Designing a minibinder for a Paenibacillus DUF2653 protein

The starting design is an 89-residue minibinder that lays its fifth strand alongside a strand of its target, a DUF2653 domain-containing protein from Paenibacillus. The sequence shown for the target may be a single domain.

Target: MRLSEQEIINAICMHLAERKQLQPTQIEVEMMWDEDYGFSAEVHSEGRSYIIIASTIKEAIARYMLTQHNVEVISEQIHLQLNEEIVADIIYN

Starting binder: QEEDEDVSYYEVFEEDDDGKVKILVEFEDNGQTVIIYVDREDDHIIFTVVFPNGGELEFDMNEEDAKESDKVFAFMIHVIKKRLAALNQ

Predicted structure:
Amino acid sequence: MRLSEQEIINAICMHLAERKQLQPTQIEVEMMWDEDYGFSAEVHSEGRSYIIIASTIKEAIARYMLTQHNVEVISEQIHLQLNEEIVADIIYN
Amino acid sequence: QEEDEDVSYYEVFEEDDDGKVKILVEFEDNGQTVIIYVDREDDHIIFTVVFPNGGELEFDMNEEDAKESDKVFAFMIHVIKKRLAALNQ
């Protein structure tokens, strides 16, 4: 299974909204990649910005998979990839 | 010795009875400083960076990642330095 960049962004929005007691519509997410430091995301809400690292992105994806697809996944099964956009591949083995 | 090429020094403080921690970081190439406040939110650690212009940037990571600090600190410094460079333009 593969999640699109928009699906990853949605997962991050829902996860952080719950943790920060905000509405998902108050959160803007920009996915980022760095050749030295890997994947991260910049999050904006109410004129503030914060950075989450790949493990937090995967945490959000795992929660999204459980709540939206009723599938339990662990971070080792989630692989972030940089193609034309950033995607997440879920590998079931 | 220096753990990070871009940082000339840092110093960790406990600021008050709430157990708040703050880190002063000075960068080598321009002498600019930022203050990083460390807070806990459930099982996550929040680093709040305050820039010279009063702007803020937070880093949100789980406790386990925060304890594996060499790479995480280097990543944070990398991002902070890019933001400082943008502010100076």

The binder's strand runs past target Arg48 to Ile53 and forms backbone hydrogen bonds with Ser49 and Ile51. The binder's second helix reaches target Asp34, Tyr37 and Glu42, while acidic binder residues pair with target Arg19 and Lys20. All structures and binding outcomes here are computational estimates, and none has been measured. Each design makes replacements in the binder and is compared with the parent sequence, meaning the best one so far.

What does Ala74Asp do in the binder's second helix?

Prediction: It is expected to enhance affinity, and this design becomes the parent sequence. Alanine only grazes target Tyr37, whereas aspartate rests against it. The slightly longer, polar side chain may be a better neighbour for this partly polar ring.

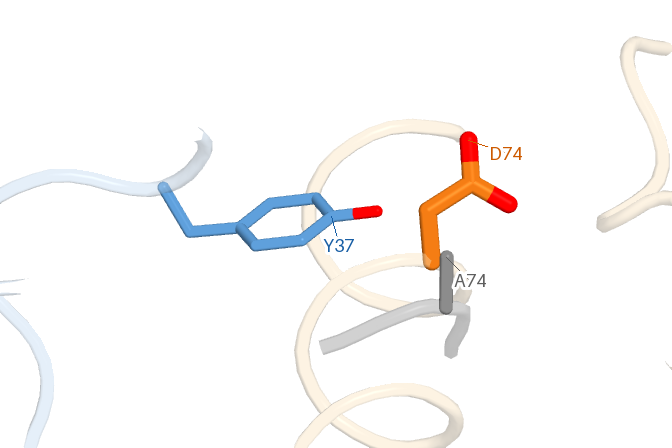
Ala74Asp beside target Tyr37, with the old side chain in gray, the new one in orange and the target in blue. Throughout, dashed lines are the polar contacts of just the one model drawn; the text goes by what most predictions agree on, which may be fewer bonds.

How does Glu58Ile fare in the fifth strand?

Prediction: The replacement is predicted to strengthen binding and is carried forward. Glutamate forms a salt bridge with target Arg48 and touches Tyr50. Isoleucine lies against both, and its backbone hydrogen bonds to Ser49 as well as Ile51. Binder Glu56 takes over the salt bridge, Leu57 gains contact with target Ser49, and Asn62 bonds to target Glu59. Isoleucine's branched shape favors strands, so it probably steadies the pairing while adding nonpolar contact.

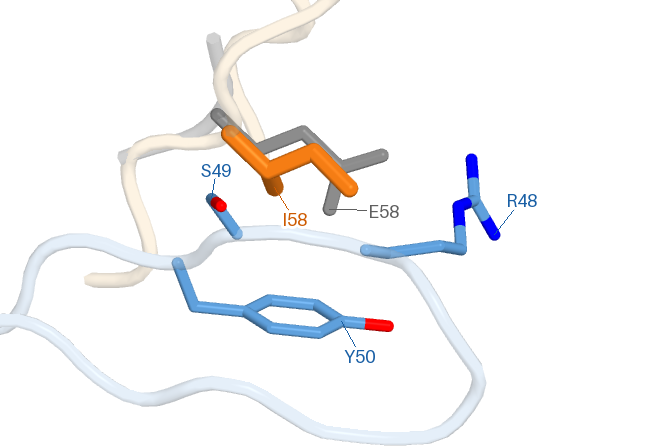
Glu58Ile with target Arg48, Ser49 and Tyr50.

Back in the second helix, what follows from Asp74Ser?

Prediction: Affinity is expected to stay about level, so the parent sequence keeps aspartate. Serine also sits against target Tyr37, suggesting that a small polar side chain is enough and the negative charge is dispensable.

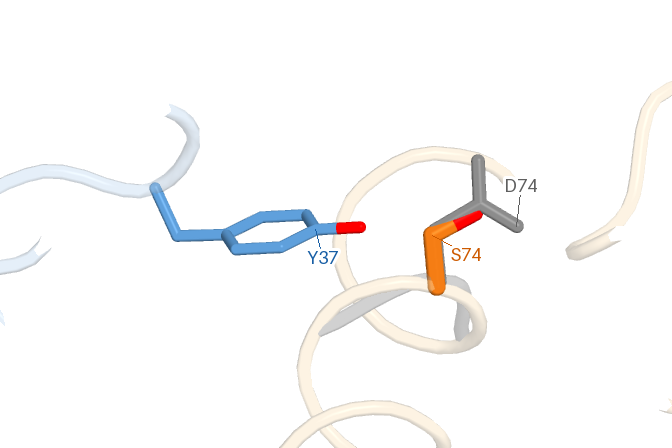
Asp74Ser next to target Tyr37.

What about Glu56Ser in the fifth strand?

Prediction: The predicted effect is negative, and the replacement is dropped. Glutamate pairs with target Arg48, but serine, short and uncharged, makes no lasting contact with the target. The lost salt bridge is the likely cost.

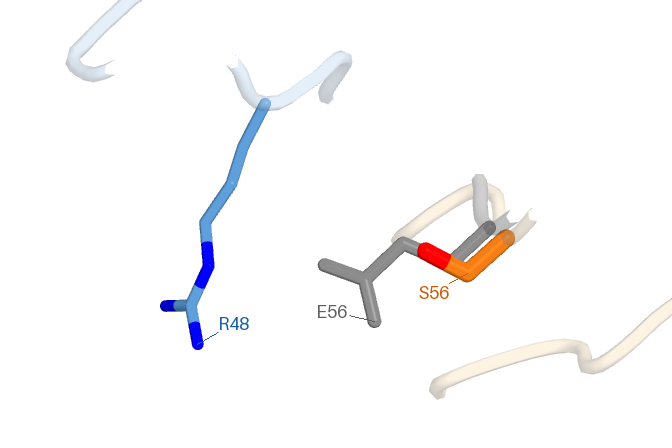
Glu56Ser near target Arg48.

What happens with Phe59Tyr and Met61Tyr in the fifth strand, together with Phe75Trp in the second helix?

Prediction: The set is predicted to diminish binding greatly and is discarded. The tyrosines retain the old contacts with target Ile51 and Ile53, respectively. Tryptophan keeps Tyr37 and Ile53 but leaves Ile51 and spreads over Gly38, Phe39 and Ser40. Binder His78 gains a hydrogen bond to Tyr37, while binder Glu5 comes near the like charge of target Asp36. Crowding or repulsion could contribute, but this design cannot single out a replacement.

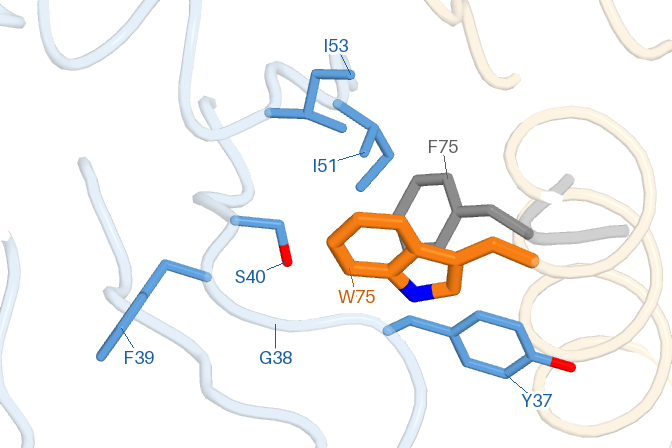
Phe75Trp with target Tyr37, Gly38, Phe39, Ser40, Ile51 and Ile53.

What does Phe59Asn do on its own?

Prediction: Affinity is expected to fall sharply, and the parent sequence stands. Phenylalanine covers target Ile51, and with asparagine the binder has no reliable modelled placement. A small polar amide is presumably a poor partner for that hydrocarbon side chain.

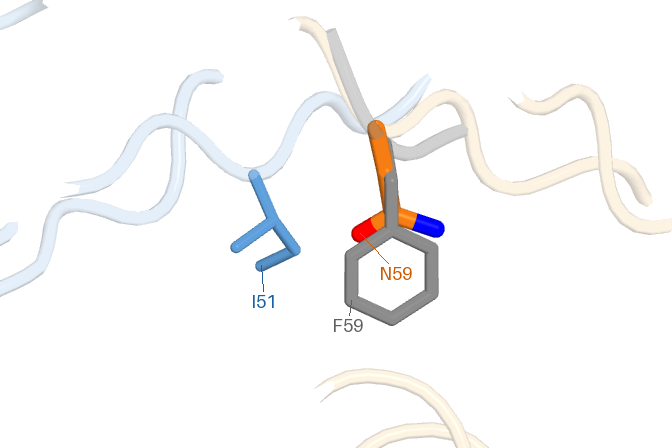
Phe59Asn beside target Ile51.

And Phe59Ser?

Prediction: This too is predicted to weaken binding severely and is not kept. Again the complex cannot be modelled with confidence. Losing the ring probably leaves a gap over target Ile51 and may also loosen the binder's own core.

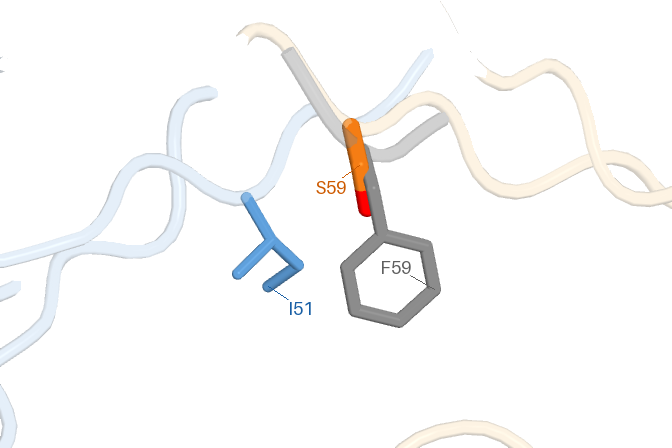
Phe59Ser beside target Ile51.

How does the binder respond to Leu57Gln and Phe59Thr in the fifth strand, plus Arg83His in the second helix?

Prediction: The predicted effect is strongly negative, and the parent sequence remains. There, Leu57 touches target Ser49 and Ile51, Phe59 touches Ile51, and Arg83 forms a salt bridge with target Glu42. The new design has no dependable bound arrangement. It trades greasy side chains for polar ones and gives up a long, positively charged one, and these costs cannot be separated.

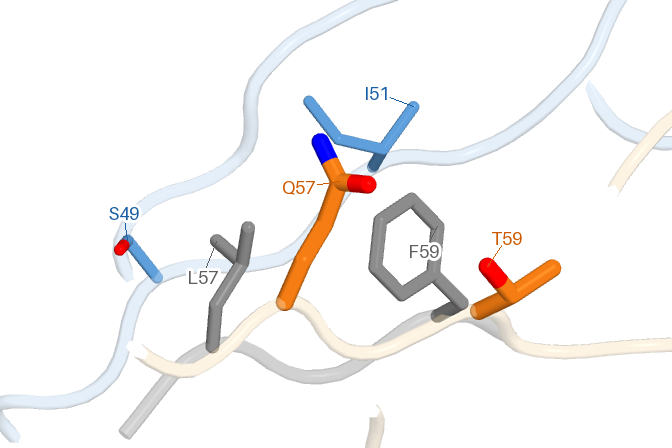
Leu57Gln and Phe59Thr with target Ser49 and Ile51.

What comes of Phe59Tyr alone?

Prediction: It is expected to reduce affinity greatly, so phenylalanine stays. Tyrosine still meets target Ile51, but binder Met61 loses contact with target Ile53, and binder Val72 gains it. The added hydroxyl may fit poorly in a snug, nonpolar space. Along with the asparagine and serine results, this suggests that both size and hydrophobicity matter here.

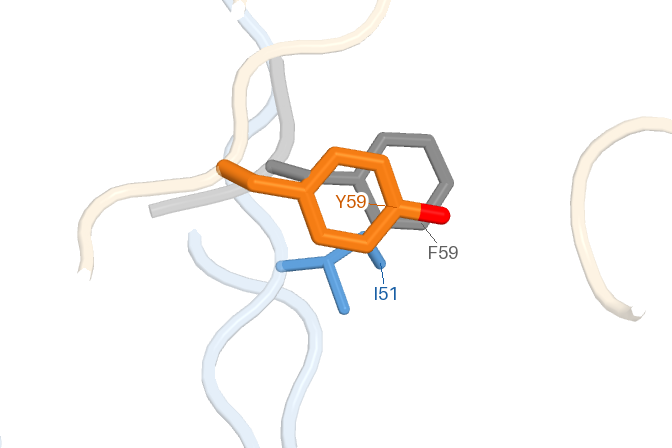
Phe59Tyr beside target Ile51.

What does Asp4Leu do in the loop near the binder's N-terminus?

Prediction: Binding is predicted to be essentially unchanged, and the replacement is not adopted. Neither residue makes a persistent contact with the target, which probably explains why swapping charge for a greasy side chain matters so little.

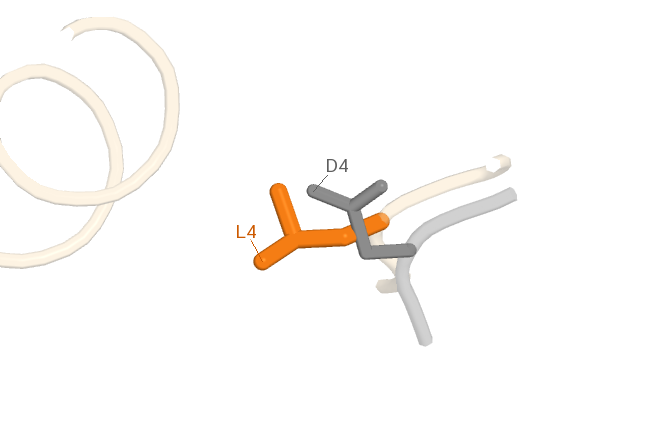
Asp4Leu, with no target residue close enough to draw.

What results from Leu57Trp in the fifth strand with Phe75Asn and His78Ser in the second helix?

Prediction: Together they are predicted to weaken binding substantially and are set aside. Tryptophan keeps target Ile51 but loses Ser49. Asparagine merely brushes Tyr37, where phenylalanine spans Tyr37, Ile51 and Ile53. Serine stays against Tyr37 without histidine's hydrogen bond to target Asp34. Among other shifts, binder Glu56 loses its salt bridge to Arg48. Thinner nonpolar cover and lost polar links are both plausible causes.

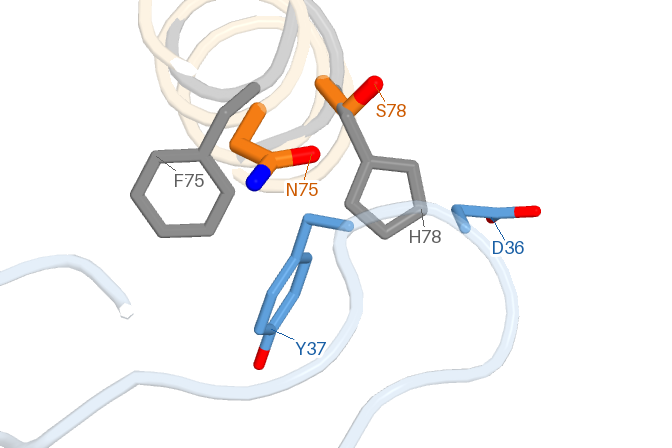
Phe75Asn and His78Ser with target Asp36 and Tyr37, the old binder superimposed on the new pose.

How do Phe59Leu and Asp60Phe in the fifth strand fare alongside His78Thr in the second helix?

Prediction: A large drop in affinity is expected, and none is retained. The binder's position becomes uncertain, so new contacts cannot be read. The replacements remove the ring over target Ile51, the acid that pairs with target Arg19, and the histidine that bonds to Asp34. Any of these could matter, so leucine itself cannot be judged.

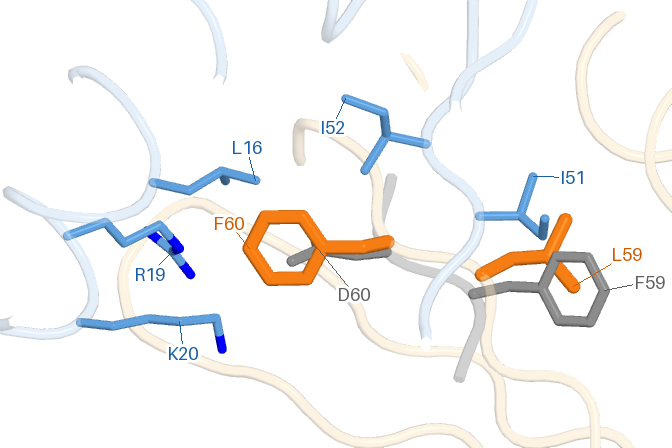
Asp60Phe and Phe59Leu with target Leu16, Arg19, Lys20, Ile51 and Ile52.

What about His44Ser in the fourth strand, Leu57Thr in the fifth and Asp74Met in the second helix?

Prediction: This design is predicted to diminish binding markedly, leaving the parent sequence in place. The original residues touch target Arg19, Ser49 with Ile51, and Tyr37, respectively. No trustworthy complex emerges after the change. Smaller side chains at 44 and 57 may leave gaps, and methionine may be too long at 74, but none is tested alone.

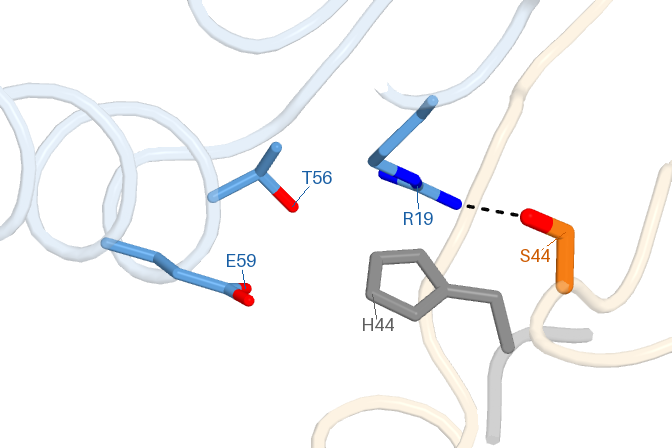
His44Ser with target Arg19, Thr56 and Glu59.

What follows from Glu41Asp in the third strand, with Asp65Glu and Glu68Phe in the first helix?

Prediction: The predicted effect is negative and large, so the set is dropped. The shorter Asp41 hardly reaches target Arg19, giving up a salt bridge. Glu65 keeps the hydrogen bond to target Ser55 but rests on that residue instead of Ile53, which binder Met61 also loses. Position 68 stays clear of the target before and after. Side-chain length may matter even when charge is preserved, though the phenylalanine could also contribute.

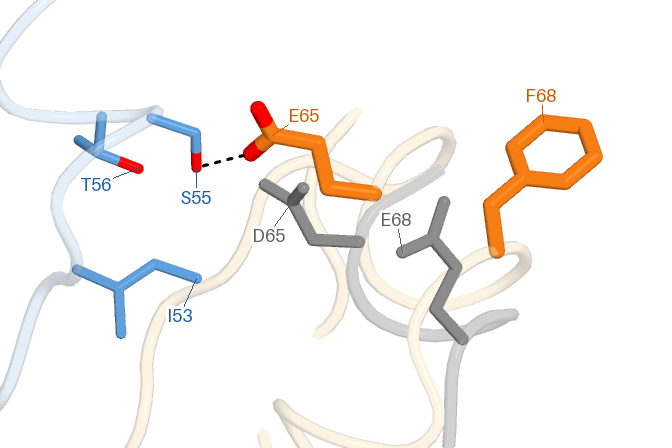
Asp65Glu and Glu68Phe with target Ile53, Ser55 and Thr56.

What do Leu57Phe and Phe59Met in the fifth strand do together with Phe75Tyr in the second helix?

Prediction: They are expected to reduce affinity considerably and are not carried forward. Phe57 and Met59 preserve their predecessors' contacts. Tyr75 keeps target Tyr37 and Ile53 and gains a hydrogen bond to target Ser40, but loses Ile51. The contacts alone hardly explain so large a loss, and a poorer fit around Ile51 is one possibility.

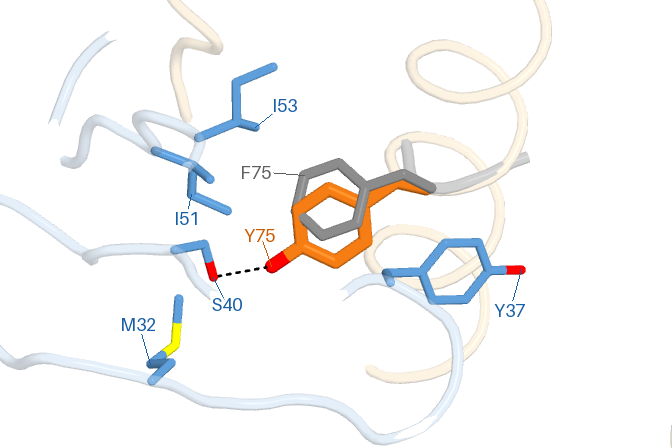
Phe75Tyr with target Met32, Tyr37, Ser40, Ile51 and Ile53.

How does Arg40Glu fare in the binder's third strand?

Prediction: The predicted effect is about neutral, and the parent sequence keeps arginine. Neither side chain engages the target consistently, so reversing the charge apparently disturbs little.

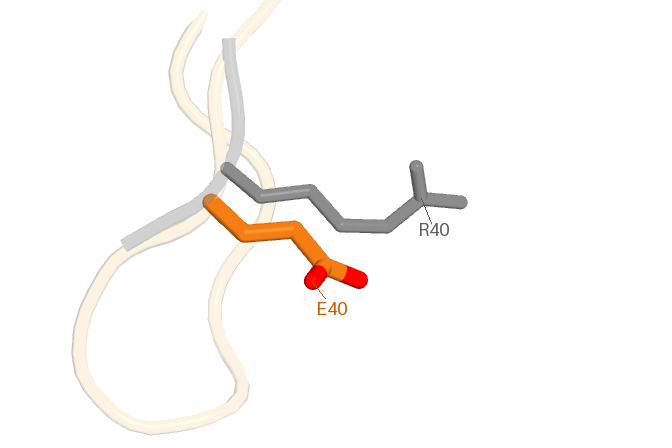
Arg40Glu, with no target residue within drawing range.

What happens with Gln1Asn at the N-terminus, Ile46Asn in the fourth strand and Glu63Ile in the first helix?

Prediction: The combination is predicted to boost binding and becomes the parent sequence. None of these positions holds a regular contact with the target before or after, and binder Asn62 loses its hydrogen bond to target Glu59. The contacts do not explain the gain. An indirect effect on the binder's shape is possible, but no single replacement can be credited.

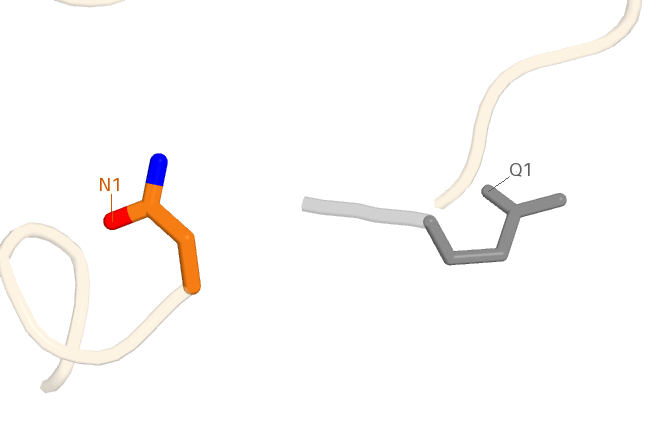
Gln1Asn with the old binder superimposed on the new pose and no target residue near enough to draw.

What does Asp29Glu do in a binder loop?

Prediction: Affinity is expected to be much the same, so aspartate stays. Both acids lack a stable target partner, and the extra length seems to make little difference.

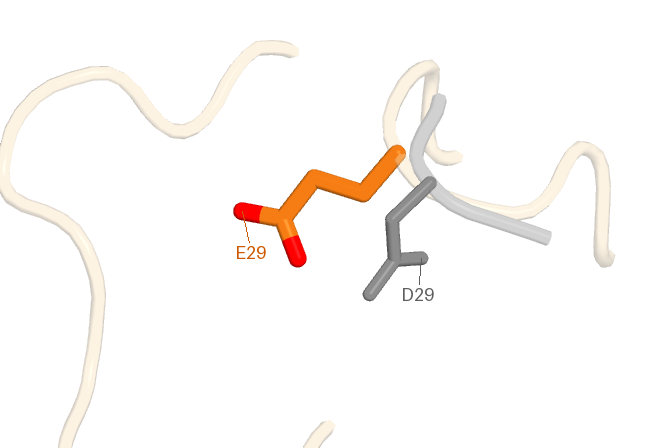
Asp29Glu, with no target residue close enough to show.

The best design overall carries Ala74Asp, Glu58Ile, Gln1Asn, Ile46Asn and Glu63Ile. Its interface is modelled with confidence, and it is predicted to bind far more strongly than the starting design.

Final binder: NEEDEDVSYYEVFEEDDDGKVKILVEFEDNGQTVIIYVDREDDHINFTVVFPNGGELIFDMNIEDAKESDKVFDFMIHVIKKRLAALNQ

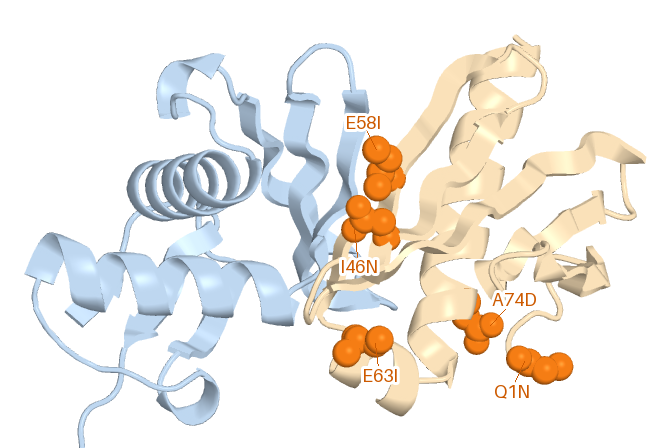
The final complex, with the target in pale blue, the binder in pale orange and the side chains that differ from the start as orange spheres.

The predictions favor a binder strand that pairs with target Ser49 and Ile51 through the backbone and covers Ile51 and Ile53 with well-fitted nonpolar side chains. Phenylalanine at binder position 59 is the clearest preference. Isoleucine at 58 suits target Arg48 and Tyr50, with glutamate at 56 supplying the salt bridge, and a small polar residue at 74 suits target Tyr37.

Binder Leu57, Met61 and Phe75 complete the nonpolar patch. Around it, His44 and the acidic Asp60 meet target Arg19, Asp65 bonds to Ser55, His78 bonds to Asp34, and Arg83 pairs with Glu42. These positions were changed only in combinations, so the case for each is less certain.

The predictions argue against small polar residues or tyrosine at 59 and against losing the acid at 56. More tentatively, they discourage making the patch around target Ile51 bulkier or more polar, even when most of its contacts survive.